# A nanobody against a bacterial benzoate catabolism regulator

The target is a bacterial transcriptional regulator of anaerobic benzoate catabolism, and the sequence used here may be one domain of it.

Target sequence: MKLRIQLGLNVQEIRRSRGISQEALAHAADIDRGYVGKIENAKHAATIDVIEAIAKALDTEPMELLKPRC

The binder is a 124-residue nanobody, numbered sequentially along its chain rather than by an antibody scheme.

Starting design: QVQLVESGGSLVQPGGSLRLSCAASGRTADLLVMGWFRQAPGKEREFVAAIKLRGGTTNYADSAKGRFTLSRDNTKNTVYLQMNSLKPDDTAVYYCAALALNIEMRNPSHVHYWGQGTQVTVSS

Backbone model:
């Protein structure tokens, strides 16, 4: 599975499991409102800095966002 | 998926003290911040105090600093608000609040979970 797709699915799974909107996650990570949606749908390449910001907003390790699914 | 249950609200005289508690149940492993807001009649809900559940960092509104102390039981998902030197202006419904994101708890619109509220009345 492409890393971009794994990132998108992992971010979406964690966000949805916590009941958090894409807009709320974007605000917490200090990134553009629509950017979370693009990342989750694998429509945009995320920089290492963006991955780190999302991980910090979720209080999790960046590796958890990149781990293989299943 | 998280329920917050407040207790401890009552009628107290000015200068008195009161301890509020909030117990979280359900899917509490995802919670990152817990705290308190209050709403006086005819006013907007305002921030009082919050604690980050990892690390224990506390933050207080200016109106609470020096009089209120927020603490938690590390073995329980429970936070306490010790309110000292109470004034009539402290009369409000106090709401427990929780976040599942690592952000400052200041704006009520960003809160993910609310309790039912507990009434605190300071009679003059």
């Amino acid at each position: 599975m492409k890393l971009r797709i794994q990132l998108g699915l992992n971010v979406q799974e964690i966000r949805r499991s916590r009941g958090i909107s894409q807009e709320a996650l974007a605000h917490a990570a200090d990134i553009d409102r629509g950017y979370v949606g693009k990342i989750e749908n694998a429509k945009h390449a995320a920089t290492i800095d963006v991955i780190e910001a999302i991980a910090k907003a979720l209080d999790t390790e960046p590796m958890e966002l990149l781990k293989p699914r299943c | 998926q998280v329920q917050l249950v407040e207790s401890g609200g009552s009628l107290v005289q000015p200068g008195g003290s009161l301890r509020l508690s909030c117990a979280a149940s359900g899917r509490t492993a995802d919670l990152l911040v817990m705290g308190w807001f209050r709403q006086a009649p005819g006013k907007e809900r305002e921030f009082v105090a919050a604690i980050k559940l990892r690390g224990g960092t506390t933050n207080y509104a200016d109106s609470a600093k020096g009089r209120f102390t927020l603490s938690r039981d590390n073995t329980k998902n429970t936070v306490y608000l010790q309110m000292n030197s109470l004034k009539p202006d402290d009369t409000a419904v106090y709401y427990c609040a929780a976040l599942a994101l690592n952000i400052e708890m200041r704006n009520p619109s960003h809160v993910h979970y609310w309790g039912q509220g507990t009434q605190v009345t300071v009679s003059s």

The site on the target runs from helical S17 and R18, through loop residues G19 and I20, to A24, L25, H27 and A28 in the next helix. It also includes helical K56, A57 and L58 and the loop residue D59. Initially, the nanobody's CDR1 meets target S17, R18 and D59, its CDR2 reaches D59, and its CDR3 lies across the site.

Every structure, gain, loss and neutral result below is a computational estimate, not a measurement. Each design is compared with the incumbent, the best design up to that point.

## Around the target's S17 and R18

The first design changes D to P at position 30, in CDR1, and is expected to enhance affinity. Binder P30 packs against target R18, as the aspartate did. Binder A29 now joins it there, while binder R27 loses its contact with target S17. Proline restricts the backbone and may hold the loop in a shape that suits R18. The aspartate had no salt bridge with that arginine to give up. P30 is carried forward.

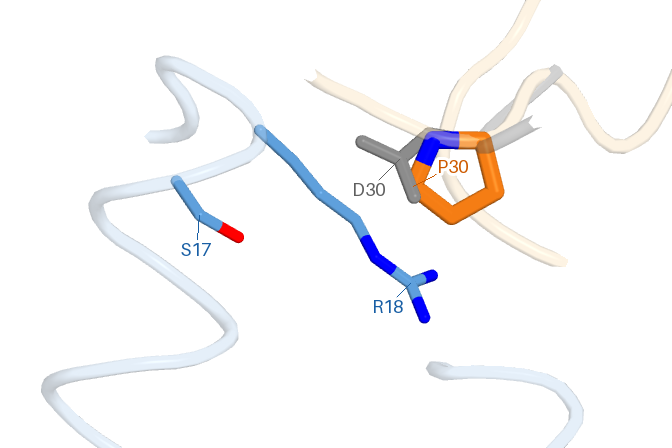
D to P at position 30 beside target S17 and R18, with the old side chain in gray, the new one in orange and target residues in blue. Dashes in these pictures mark polar contacts in a single prediction; some don't hold up in repeat predictions, and the text doesn't count them.

Changing A to V at position 100, in CDR3, is expected to enhance affinity greatly. In the incumbent, the alanine makes a backbone hydrogen bond to target R18 and packs against R18 and I20. Valine keeps both interactions with R18 but no longer touches I20, so added contacts do not explain the gain. Its compact, branched side chain may fit more snugly or steady the backbone. V100 joins P30 in the incumbent.

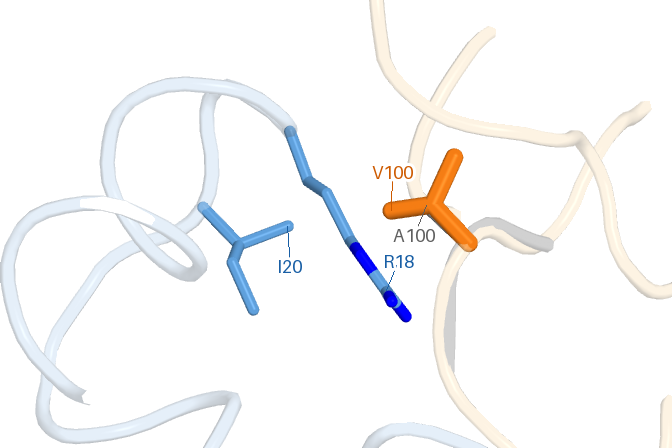
A to V at position 100, with target R18 and I20.

With T to D at position 28, in CDR1, affinity is expected to stay about the same. The threonine has no lasting contact with the target, and the aspartate only grazes target S17. A charge at this edge of the interface probably stays in water, with little to gain or lose. T28 remains.

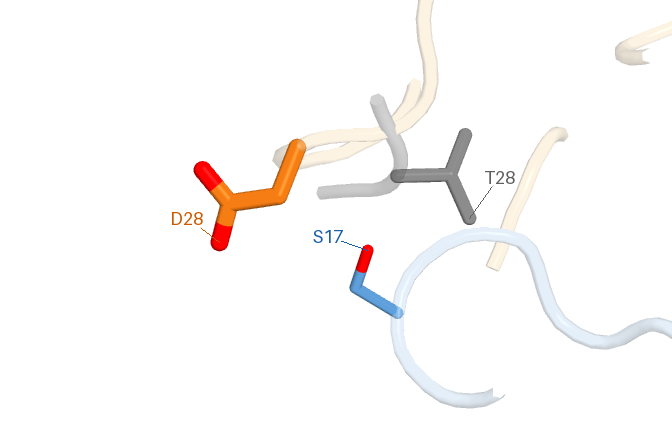
T to D at position 28, with target S17.

## Contacts with the target's D59 and R18

The replacement of L to N at position 32, in CDR1, is expected to reduce affinity sharply. The leucine packs against target D59, whereas the asparagine design cannot be placed reliably on the target. The two side chains are similar in size, which suggests that nonpolar character matters here despite the charged partner. L32 stays.

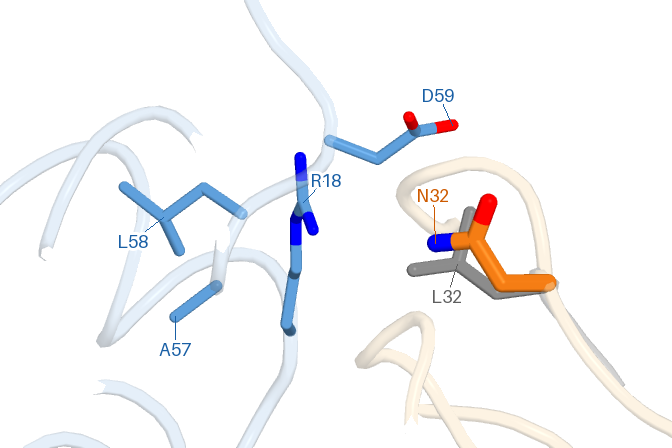
L to N at position 32, laid onto the incumbent's pose, with target R18, A57, L58 and D59.

A large drop in affinity is expected from Y in place of V at position 100. Valine's packing and backbone hydrogen bond at target R18 give way to an uncertain binding mode. A tyrosine ring may be too bulky for a position whose backbone sits so close to the target. V100 is kept.

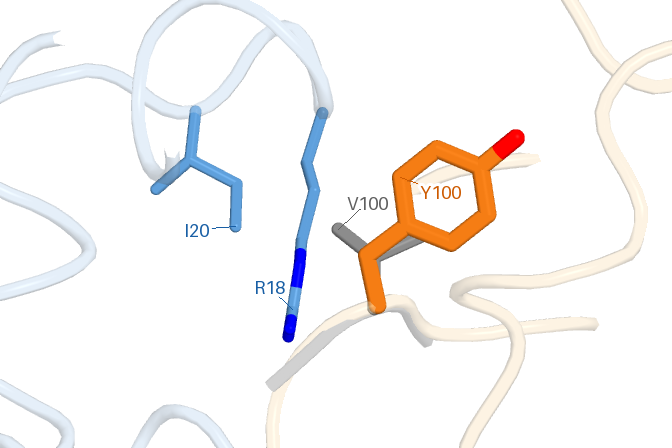
V to Y at position 100, with target R18 and I20.

Changing L to Y at position 32 is expected to reduce affinity greatly. No dependable model of the complex emerges to replace the one in which leucine rests on target D59. Tyrosine could in principle donate a hydrogen bond to aspartate, but its long, rigid ring may not fit. Together with the asparagine result, this points to a need for a medium-sized aliphatic group. L32 remains.

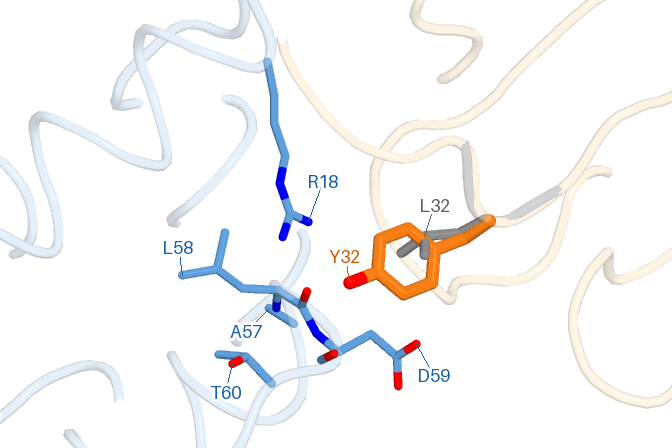
L to Y at position 32, laid onto the incumbent's pose, with target R18, A57, L58, D59 and T60.

For V to N at position 100, the expectation is much lower affinity. The complex becomes too uncertain to say whether valine's contacts with target R18 survive. Asparagine is far smaller than tyrosine, so bulk alone is an unlikely explanation. Its polar amide or its different branching may suit the space poorly. The incumbent is unchanged.

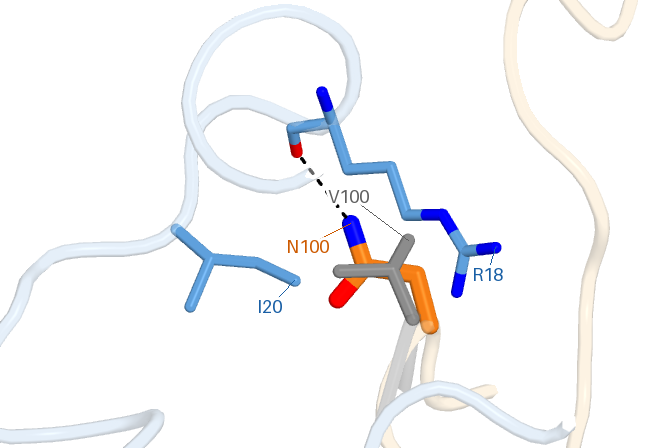
V to N at position 100, with target R18 and I20.

## CDR3 and the adjoining CDR1

The next design changes N to D at position 102, in CDR3, and is expected to reduce affinity steeply. The asparagine hydrogen-bonds to the backbone of target K56, packs on A57 and forms a backbone-to-backbone hydrogen bond with A57. The aspartate design has no trustworthy pose. Although nearly identical in shape, aspartate brings a negative charge to the end of a helix, where backbone carbonyls and nearby target D59 could repel it. N102 stays.

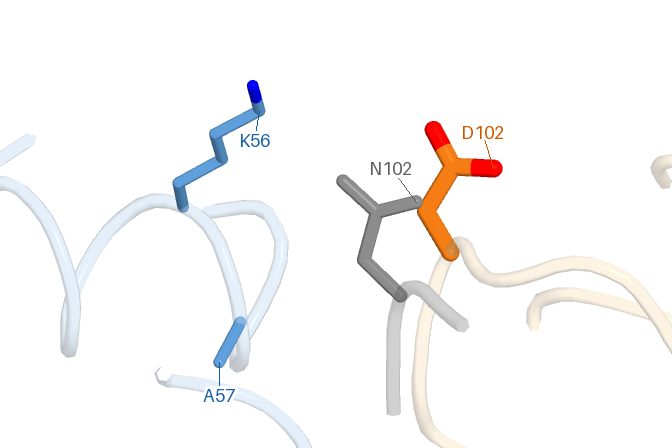
N to D at position 102, laid onto the incumbent's pose, with target K56 and A57.

Affinity is expected to fall far with H to I at position 112, in CDR3. The histidine packs against target I20, but the isoleucine design finds no well-defined placement. Giving a hydrophobic target residue a hydrophobic partner is apparently not enough, and histidine's flat shape or polar nitrogens may be needed. H112 is retained.

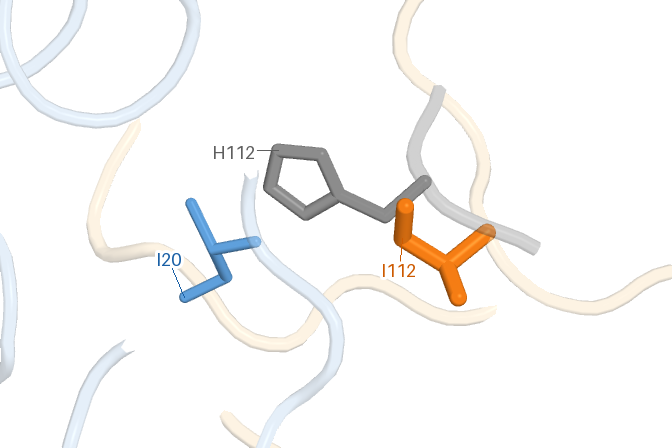
H to I at position 112, with target I20.

Changing L to I at position 31, in CDR1, is expected to enhance affinity. Neither residue is in steady contact with the target, so the contacts offer no explanation. One possibility is that isoleucine helps shape the loop between binder P30 and L32, both of which touch the target. I31 is carried forward with P30 and V100.

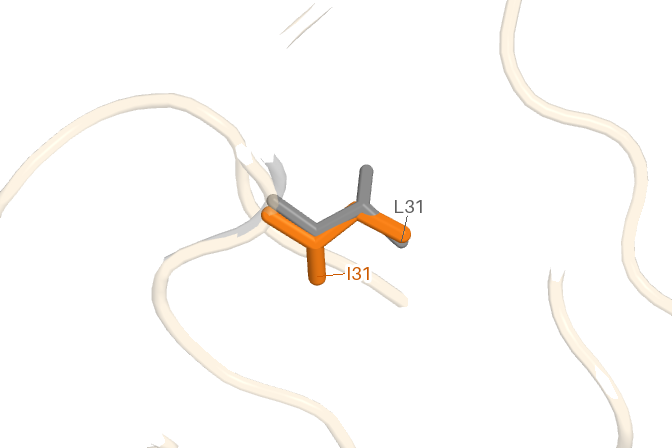
L to I at position 31, with no target residue close enough to be drawn.

## The target's I20 and its surroundings

The replacement of H to F at position 112 is expected to reduce affinity severely. Histidine rests on target I20, while phenylalanine leaves the binding mode unresolved. A flat aromatic ring therefore does not seem sufficient. Phenylalanine is somewhat larger and cannot form side-chain hydrogen bonds, and either difference could matter. H112 stays.

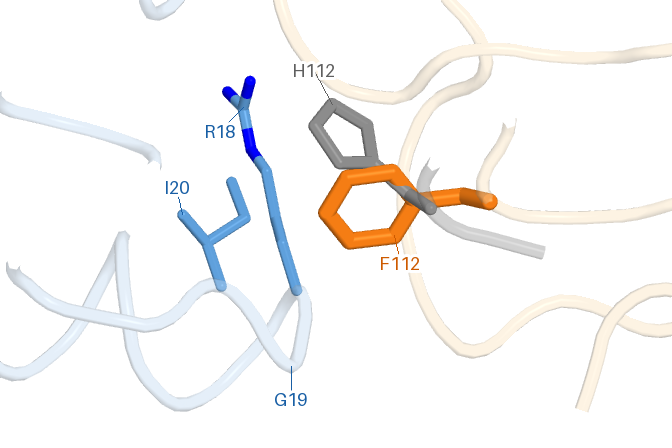
H to F at position 112, with target R18, G19 and I20.

Much weaker binding is expected from L to V at position 101, in CDR3. In the incumbent, this leucine nestles among target I20, A24, L25, A28 and L58, a nonpolar patch spanning two helices and a loop. With valine, no convincing complex is predicted. The shorter side chain probably cannot reach far enough into the patch to anchor CDR3. L101 is kept.

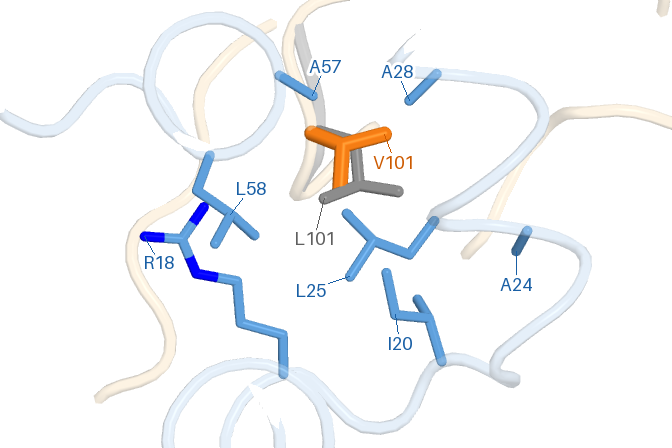
L to V at position 101, with target R18, I20, A24, L25, A28, A57 and L58.

Changing V to L at position 100 is expected to reduce affinity greatly. Leucine keeps valine's packing and backbone hydrogen bond at target R18, but contacts disappear elsewhere. Binder L101 leaves target L25, binder H112 leaves target I20, and binder Y113 loses a hydrogen bond to the backbone of target R18. The longer side chain seems to push the surrounding loop out of place. With alanine, tyrosine and asparagine also considered, this position appears to favor a small nonpolar group that branches close to the backbone. V100 remains.

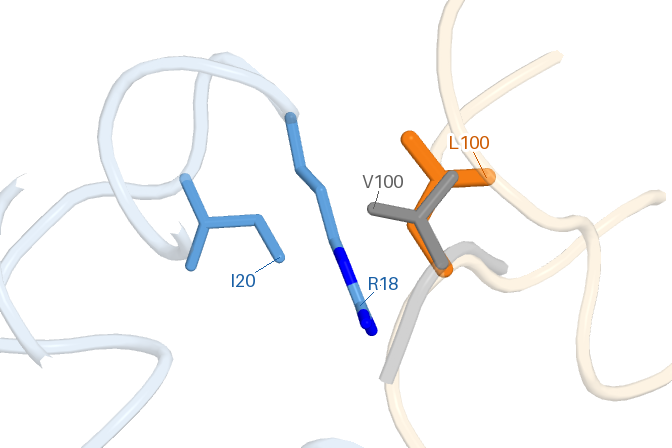
V to L at position 100, with target R18 and I20.

## The rim of the site

Little change in affinity is expected from I to L at position 103, in CDR3. Isoleucine packs on target A28, whereas leucine only brushes H27 and A28. Binder H110 gains a hydrogen bond to target H27, and binder L101 loses contact with target A24. These shifts may offset each other. The incumbent keeps I103.

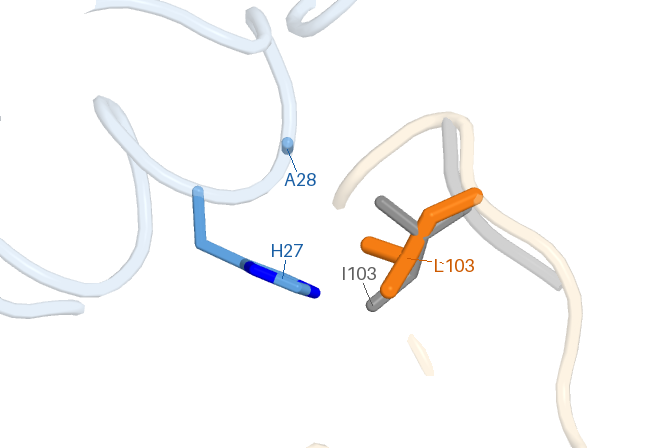
I to L at position 103, with target H27 and A28.

The replacement of R to K at position 54, in CDR2, is expected to leave affinity essentially unchanged. Both residues form a salt bridge with target D59, suggesting that either positive group serves. The hydrogen bond from binder H110 to target H27 appears again, without a net benefit. R54 stays.

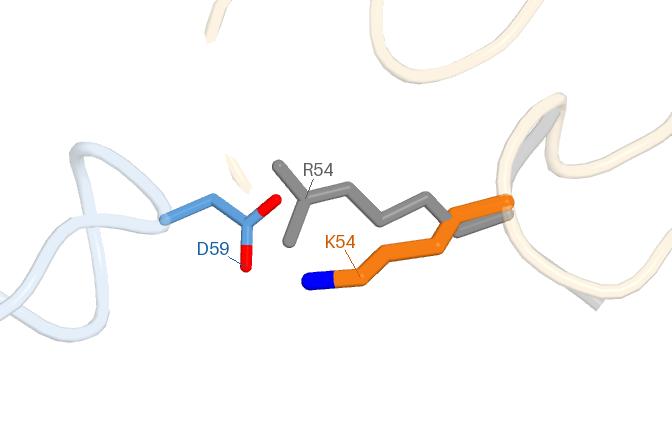
R to K at position 54, with target D59.

With H to N at position 112, a large reduction in affinity is expected. Unlike histidine, asparagine makes no steady contact with the target, so the packing on target I20 is lost. Binder L101 also slips away from target L25. Asparagine mimics some of histidine's hydrogen bonding but lacks the ring. Since isoleucine and phenylalanine also fare poorly, the position may need histidine's combination of size, flatness and polarity. H112 is retained.

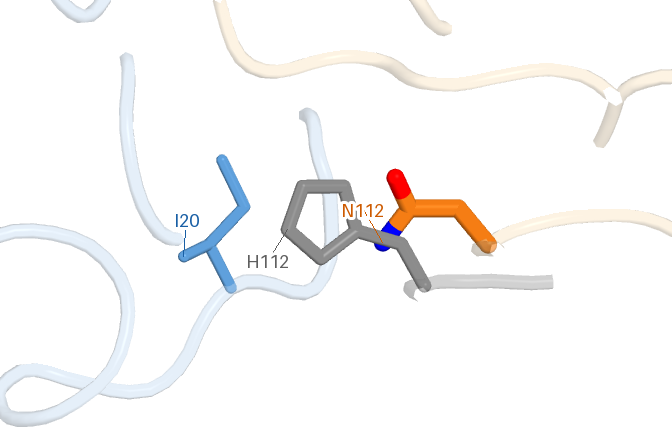
H to N at position 112, with target I20.

Changing N to R at position 102 is expected to have about no effect on affinity. Arginine loses asparagine's hydrogen bond to the backbone of target K56 but keeps the packing and backbone-to-backbone bond with A57. It also packs on K56, bringing two positive charges close together. Elsewhere, binder R27 gains a hydrogen bond to the backbone of target S17 and binder H110 gains one to target H27, while binder A29 leaves target R18. The asparagine's side-chain bond thus seems replaceable, which makes negative charge the likelier cause of the aspartate result. N102 remains.

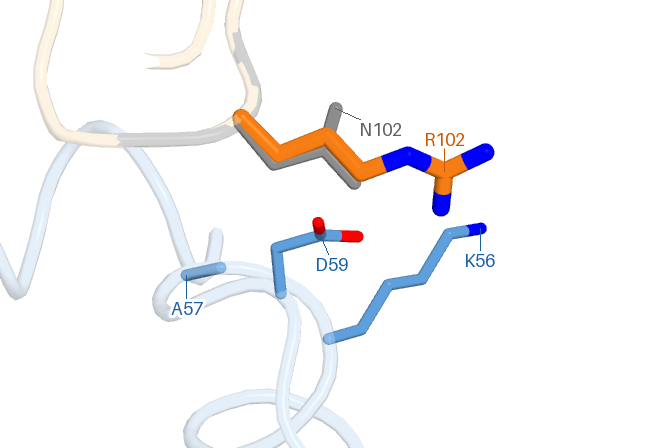
N to R at position 102, with target K56, A57 and D59.

## The complex as a whole

The best design overall combines D to P at position 30, L to I at position 31 and A to V at position 100. It is expected to bind far more strongly than the starting design, and its interface is modelled with confidence.

Final design: QVQLVESGGSLVQPGGSLRLSCAASGRTAPILVMGWFRQAPGKEREFVAAIKLRGGTTNYADSAKGRFTLSRDNTKNTVYLQMNSLKPDDTAVYYCAALVLNIEMRNPSHVHYWGQGTQVTVSS

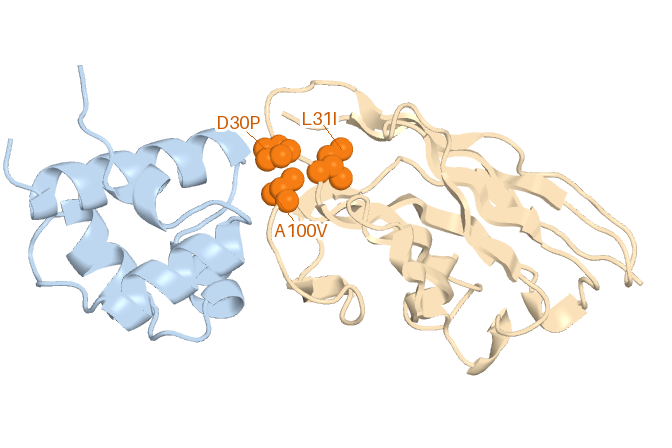
The whole final complex, with the target in pale blue, the binder in pale orange and the side chains that differ from the start as orange spheres.

## What this target wants from a binder

The predictions favor an interface centered on CDR3. Binder position 101 does best with the reach of leucine into the patch formed by target I20, A24, L25, A28 and L58. Position 100 favors a compact valine against target R18, where the backbones of binder V100 and target R18 each take part in hydrogen bonding, the latter with binder Y113. Position 112 favors histidine against target I20. Position 102 accepts asparagine or arginine, both preserving the backbone bond to target A57.

Around this core, the models favor proline at binder position 30 beside target R18, isoleucine at 31 and leucine at 32 against target D59. Either arginine or lysine at 54 supplies the salt bridge to D59. Positions 28 and 103 tolerate the replacement tried at each.

The predictions argue against larger or polar residues at 100, a shorter side chain at 101, aspartate at 102, asparagine or tyrosine at 32, and isoleucine, phenylalanine or asparagine at 112. Exact fit appears to count for more than general resemblance, since even exchanging valine and leucine at 100 or 101 is expected to reduce affinity greatly.